# Fitting a minibinder to an oily patch with a charged rim

A binder that covers exposed hydrophobic side chains must also accommodate the polar groups around them, which give up water at a cost. Our target, an SCP2 domain-containing protein from Alphaproteobacteria, poses this problem with phenylalanine, isoleucine and leucine lying beside arginine, aspartate and glutamine.

Target sequence: MTFEDLSPQQLLSALATYLEKEVSGASPIGAILKFEYPDGGWLVIDGTGSTNRISQKDEDADCVVSLPLETHAQMLRFELDQTTAFREGRMRIKGNIAVALRLAPLISKAFRIPGEDA

Starting minibinder, 65 residues: MKMTKEEAEEYQKRLIEIADKLKNLSDEILTVMFAANDIILAYEEVDRDEAIEALEEAIEFLEKQ

The two are predicted to dock like this:
Amino acid sequence: MTFEDLSPQQLLSALATYLEKEVSGASPIGAILKFEYPDGGWLVIDGTGSTNRISQKDEDADCVVSLPLETHAQMLRFELDQTTAFREGRMRIKGNIAVALRLAPLISKAFRIPGEDA
Amino acid sequence: MKMTKEEAEEYQKRLIEIADKLKNLSDEILTVMFAANDIILAYEEVDRDEAIEALEEAIEFLEKQ
Repeated sequence: MTFEDLSPQQLLSALATYLEKEVSGASPIGAILKFEYPDGGWLVIDGTGSTNRISQKDEDADCVVSLPLETHAQMLRFELDQTTAFREGRMRIKGNIAVALRLAPLISKAFRIPGEDA
Repeated sequence: MKMTKEEAEEYQKRLIEIADKLKNLSDEILTVMFAANDIILAYEEVDRDEAIEALEEAIEFLEKQ
């Protein structure tokens, strides 16, 4: 089973769990970063408090990144870099881009779903 | 030779400081910003001299915006 076998809702849930694990113990990003997915759903990282908190609610944010769920999964697996995603029109970004730059170094482990072979 | 983690972290700090001040997010600016960030994140995989040259060029461009 690979992430491509998951429904959009299953993939969104898996990404939310993964991101919480990666960022909950890290330094807060100091702002609100929202990922907005065309097939529905959001992941919001609220780093304005003492920790980074993840939610799936559509909220106002300091920076909004719009991209397909599968594109985001590929990036979090280190299979697609930011420049390529942007140049191919797969990702749009609005607002304070520094917020997105603060997130990237917090991601240390590639995204994987349970039972997935490498 | 590769960049050290400390060198990569210093470039990340410089890039974030520039990004905090930018008000214009043209495609050209975003492309340069993402390219720099990709190099920083891959610091263990890229030749140090090539990485520093590319990063300094990117930062110089971004500081003029």

The binder's first helix faces target Ala98, Leu101 and Arg102, while its second runs past Phe86 and Ile97 toward Gln82 and Pro105. Every residue numbered above 65 here belongs to the target, and the rest to the binder. All structures and binding outcomes are computed, not measured.

## Trial 1: F34D/L41I

On helix 2, Phe34 nestles among target Gln82, Phe86, Met91, Ile93 and Ile97, while Leu41 touches Ala104 and Pro105. Together, the mutations greatly hurt predicted binding. No reliable complex emerges, plausibly because aspartate brings charge into oily surroundings, though Ile41 may contribute.

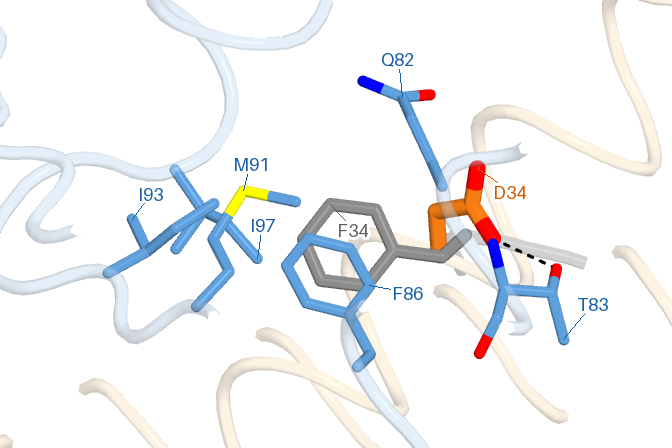
F34D near target Phe86, Met91, Ile93 and Ile97, with the old side chain gray, the new one orange and target residues blue. Each close-up shows one of several predicted models, with close polar atoms joined by dashes; only those that persist from model to model count as bonds in the text.

## Trial 2: D27Y/L41F

Asp27, early in helix 2, rests against target Phe86, and Leu41 against Ala104 and Pro105. This variant is predicted to be a much weaker binder than the start. Its placement is uncertain, and either new ring could be crowding the interface.

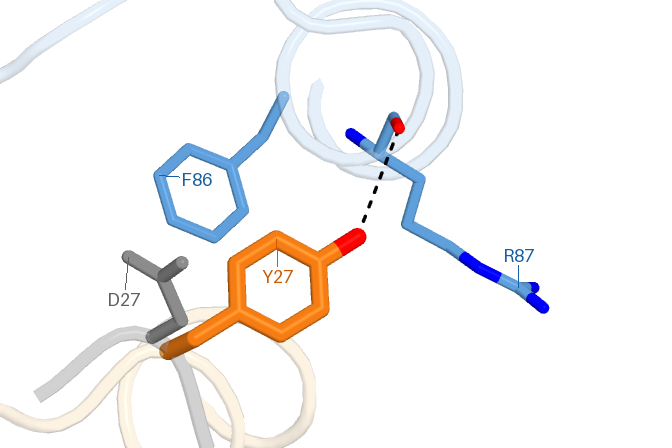
D27Y beside target Phe86 and Arg87.

## Trial 3: I16F/D27P

Ile16 on helix 1 touches target Leu101 and Arg102, while Asp27 meets Phe86. The modelled interface binds far worse. Phe16 keeps the same partners, but Pro27 only grazes Phe86, and binder Gln12 and Asn37 lose their hydrogen bonds to the target. The bulkier ring or proline's constrained backbone may shift the helices.

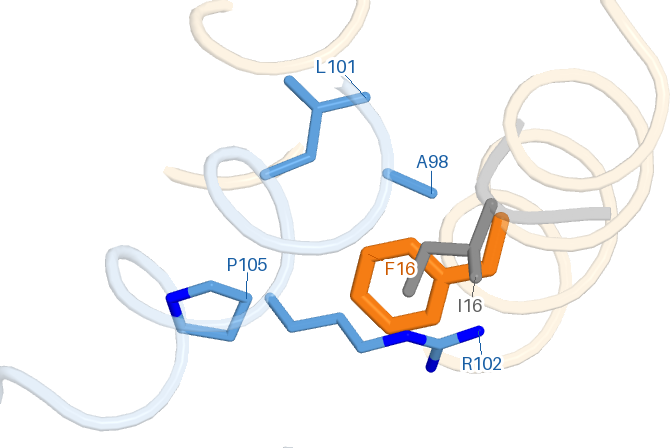
I16F among target Ala98, Leu101, Arg102 and Pro105.

## Trial 4: D27E/N37Q

Each mutation lengthens a side chain: Asp27 touches target Phe86, while Asn37 hydrogen-bonds to Gln82 and touches Leu101. The pair helps predicted binding and is carried forward. Both keep their partners, and Gln37 adds a hydrogen bond to Leu101's backbone as binder Gln12 loses its own. Glutamine's reach may explain the gain.

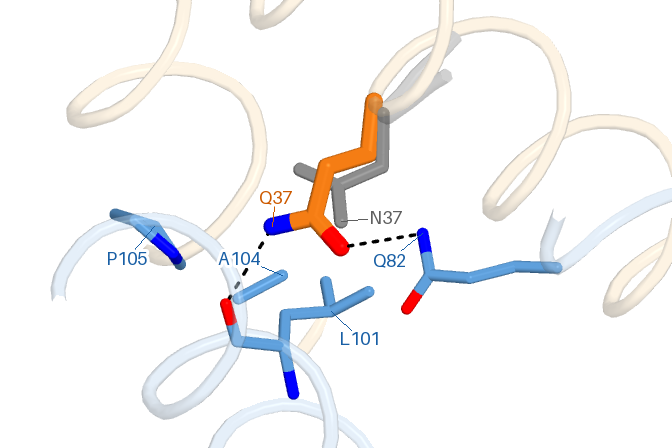
N37Q near target Gln82 and Leu101.

## Trial 5: L41F

In the best design so far, Leu41 lies against target Ala104. The phenylalanine variant is a much weaker binder in the prediction. It finds no dependable position, suggesting too little room for a ring, which could also account for trial 2.

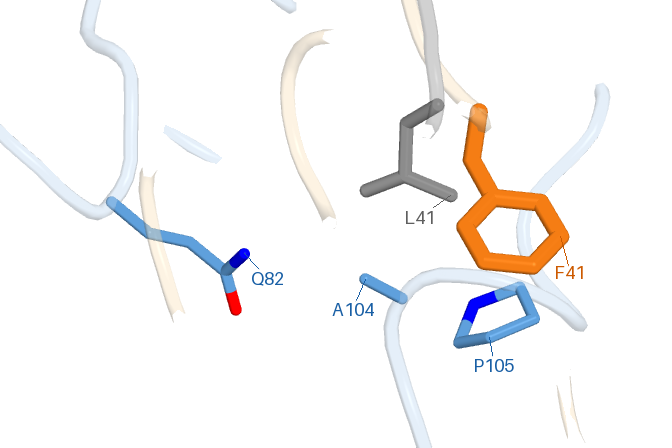
L41F near target Gln82, Ala104 and Pro105.

## Trial 6: D20I

Asp20 on helix 1 touches target Ala98 and forms a salt bridge with Arg102. With isoleucine, the computed interface binds far worse. No convincing arrangement appears, probably because a hydrocarbon cannot replace the charge pairing.

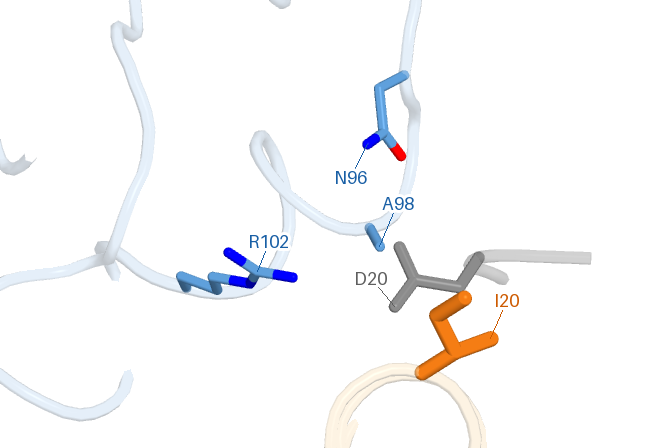
D20I, overlaid on the earlier design's pose, near target Ala98 and Arg102.

## Trial 7: E27L/D38F

Glu27 touches target Phe86, while Asp38 hydrogen-bonds to Gln82 and Thr83 near the like-charged Asp81. These hydrophobic replacements sharply hurt predicted binding. The complex is unresolved, and lost hydrogen bonds may outweigh any relief from repulsion, although Leu27's share is unknown.

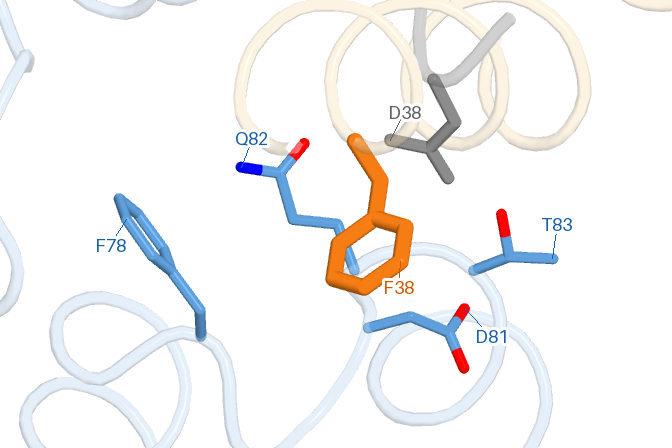
D38F near target Asp81, Gln82 and Thr83.

## Trial 8: A19L/D38E

Ala19 on helix 1 meets target Ala98, and Asp38 bonds to Gln82 and Thr83. The variant is expected to be a weaker binder than the best design so far. Leu19 additionally reaches Ile97, while Glu38 still hydrogen-bonds but now presses against Asp81. Crowding or charge repulsion could be responsible.

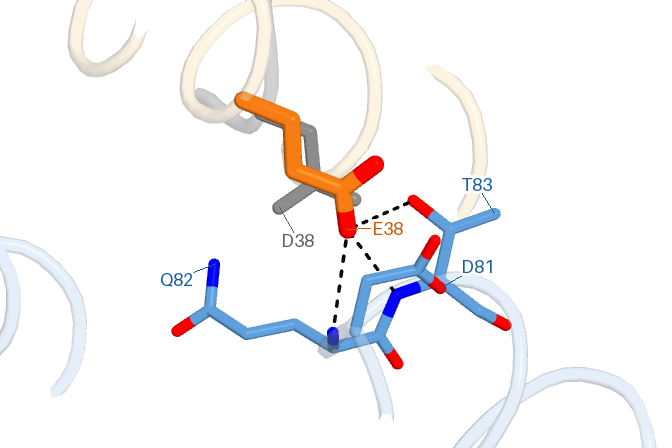
D38E beside target Asp81, Gln82 and Thr83.

## Trial 9: E27D

Glu27, against target Phe86, reverts to aspartate. The modelled interface binds better, and the reversion stays. Asp27 still touches Phe86, while binder Gln12 regains its bond to Leu101's backbone and Ile16 gains Ala98 and Arg102, hinting at better seating of helix 1. Only N37Q now differs from the start, so it earns credit for the net gain.

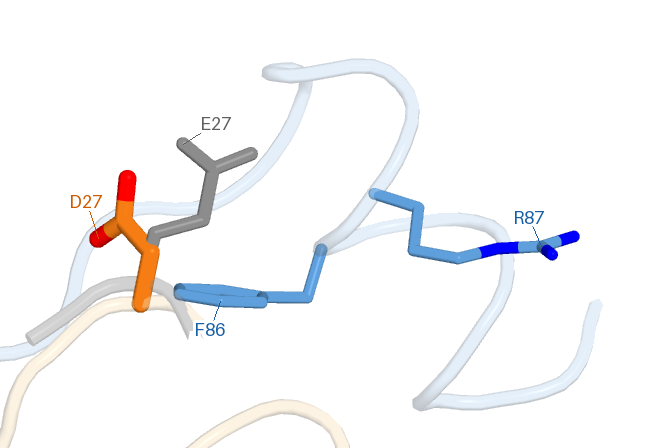
E27D beside target Phe86 and Arg87.

## Trial 10: I16Q/F34Y

Ile16 covers target Ala98, Leu101 and Arg102, and Phe34 sits in the hydrophobic cluster around Ile97. Adding polarity at both positions severely hurts predicted binding. No trustworthy pose results, perhaps because burying an amide or hydroxyl without a partner is costly.

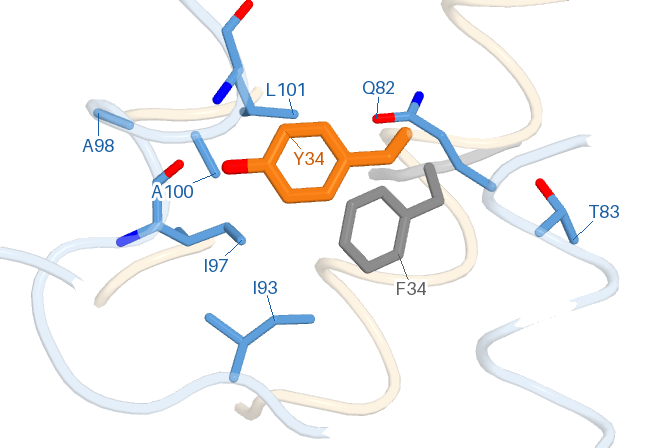
F34Y, overlaid on the earlier design's pose, near target Ile93, Ile97 and Leu101.

## Trial 11: D20E/L30I

Asp20 pairs with target Arg102, and Leu30 on helix 2 touches Phe86 and Ile97. This variant is a stronger predicted binder and becomes the best design so far. Both replacements keep those partners, and binder Met33 gains contact with Ile97. A subtly better fit seems likely, but neither mutation can be credited alone.

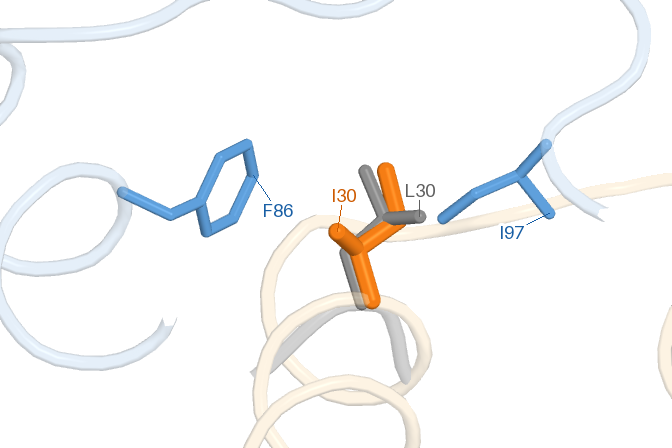
L30I beside target Phe86 and Ile97.

## Trial 12: M33W/L41M

Met33, midway along helix 2, leans on target Ile97, while Leu41 meets Ala104 and Pro105. The computed interface binds far worse. The binder cannot be placed reliably, possibly because of tryptophan's bulk or the loss of leucine's branched shape.

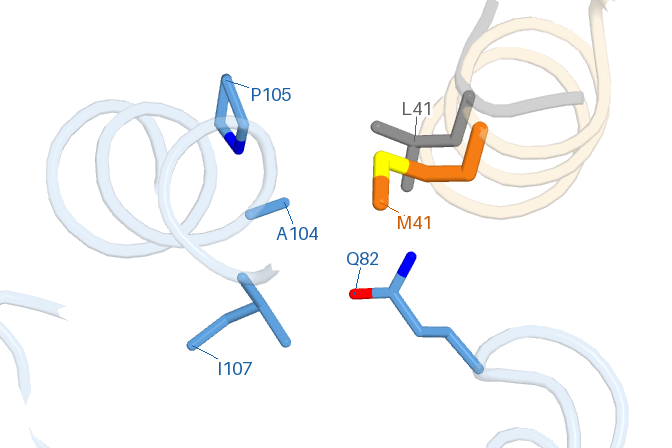
L41M near target Ala104, Pro105 and Ile107.

## Trial 13: D27E/Q37S

Asp27 touches target Phe86, and Gln37 hydrogen-bonds to Gln82 and Leu101's backbone. The pair neither helps nor hurts predicted binding appreciably, and is not kept. Ser37 retains the Gln82 bond but loses Leu101. New contacts from binder Ile30 to Ile93 and from Asp38 to Gln82 may compensate.

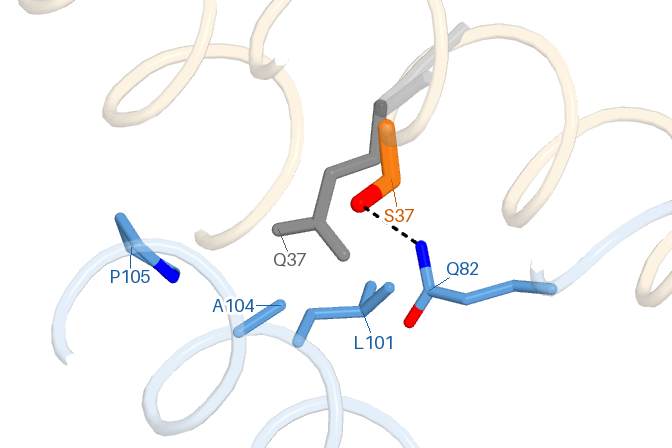
Q37S near target Gln82 and Leu101.

## Trial 14: M33W

Met33, which touches target Ile97, now changes alone. The variant is predicted to be a much weaker binder. Trp33 reaches both Ile97 and Leu101, but binder Leu15 loses Leu101. The ring may displace its neighbor, though the contacts hardly explain so large a drop.

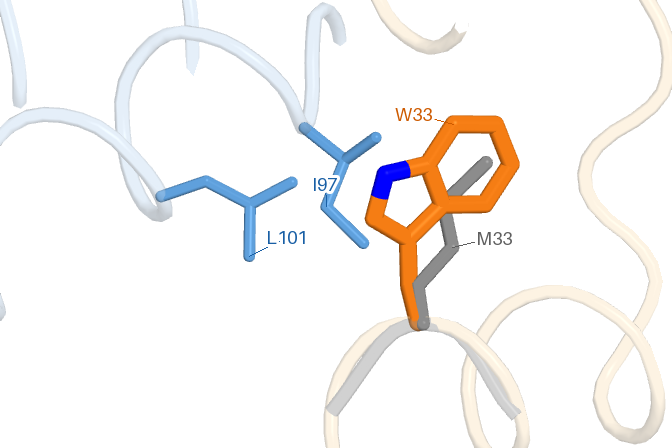
M33W beside target Ile97 and Leu101.

## Trial 15: D27A/M33Y

Asp27 by target Phe86 shrinks, while Met33 by Ile97 turns aromatic. The modelled interface binds far worse. There is no clear docking position, consistent with a ring fitting poorly at position 33, although trimming Asp27 may also matter.

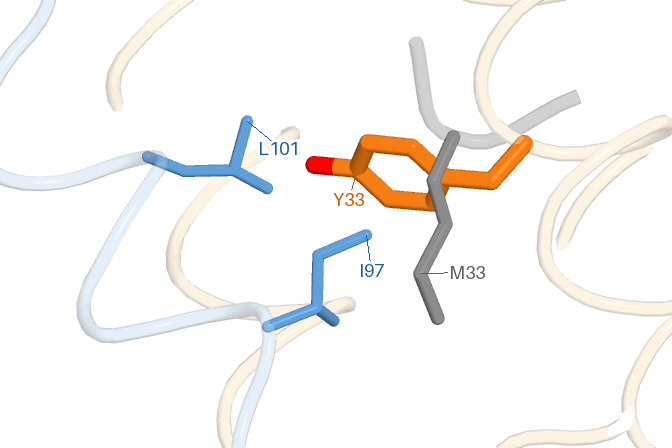
M33Y beside target Ile97 and Leu101.

## Trial 16: L15K

Leu15 on helix 1 makes a hydrophobic contact with target Leu101. Lysine here greatly hurts predicted binding. The complex becomes uncertain, probably because a charged group is a poor partner for leucine.

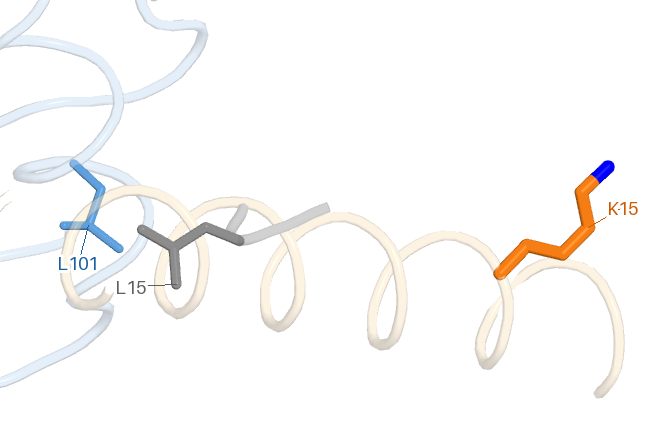
L15K, overlaid on the earlier design's pose, near target Leu101.

## Trial 17: Q12W/A19V

Gln12 on helix 1 bonds to the backbone of target Leu101 and touches Pro105, while Ala19 meets Ala98. The variant is a weaker predicted binder. Trp12 lies against Arg102 and Pro105 without that bond, Val19 adds Ile97 and Leu101, and binder Leu15 loses Leu101. The added bulk apparently fails to repay what is lost.

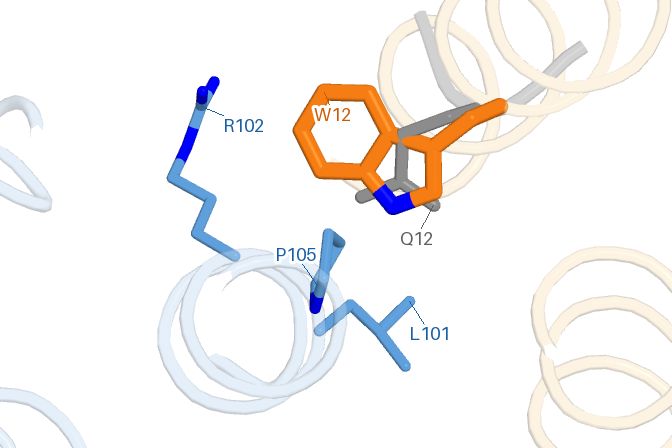
Q12W near target Leu101, Arg102 and Pro105.

## What this target wants

The best design overall carries D20E/L30I/N37Q and is predicted to bind far better than the start, with a confidently modelled interface.

Final sequence: MKMTKEEAEEYQKRLIEIAEKLKNLSDEIITVMFAAQDIILAYEEVDRDEAIEALEEAIEFLEKQ

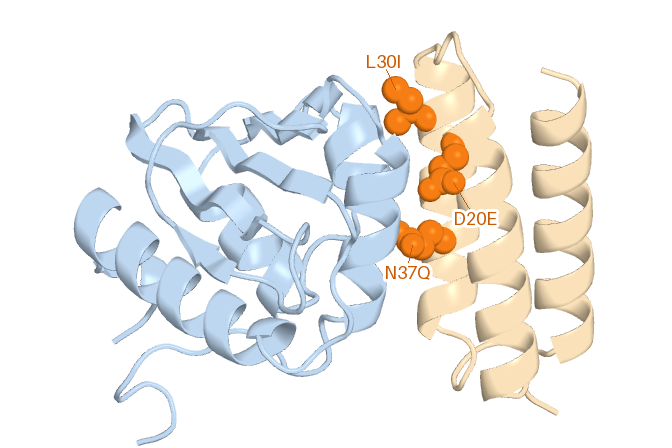
The final complex, with the target pale blue, the binder pale orange and side chains changed from the start as orange spheres.

The predictions favor a closely fitted hydrophobic center: phenylalanine at binder position 34, with Ile30 and Met33 against target Ile97, Leu15 and Ile16 over Leu101, a small Ala19 opposite Ala98, and Leu41 by Ala104 and Pro105.

Around it, they favor an acid at position 20 for target Arg102, Asp38 for Gln82 and Thr83, and Asp27 beside Phe86. Glutamines at 12 and 37 reach Leu101's backbone, although serine at 37 is tolerated alongside Glu27.

The clearest things to avoid, each seen in isolation, are lysine at 15, a hydrophobic replacement for the acid at 20, and bulky rings at 33 or 41. Touching more of the target is no guarantee of improvement, and the predicted gains here come from small changes in length or branching that preserve each side chain's chemistry.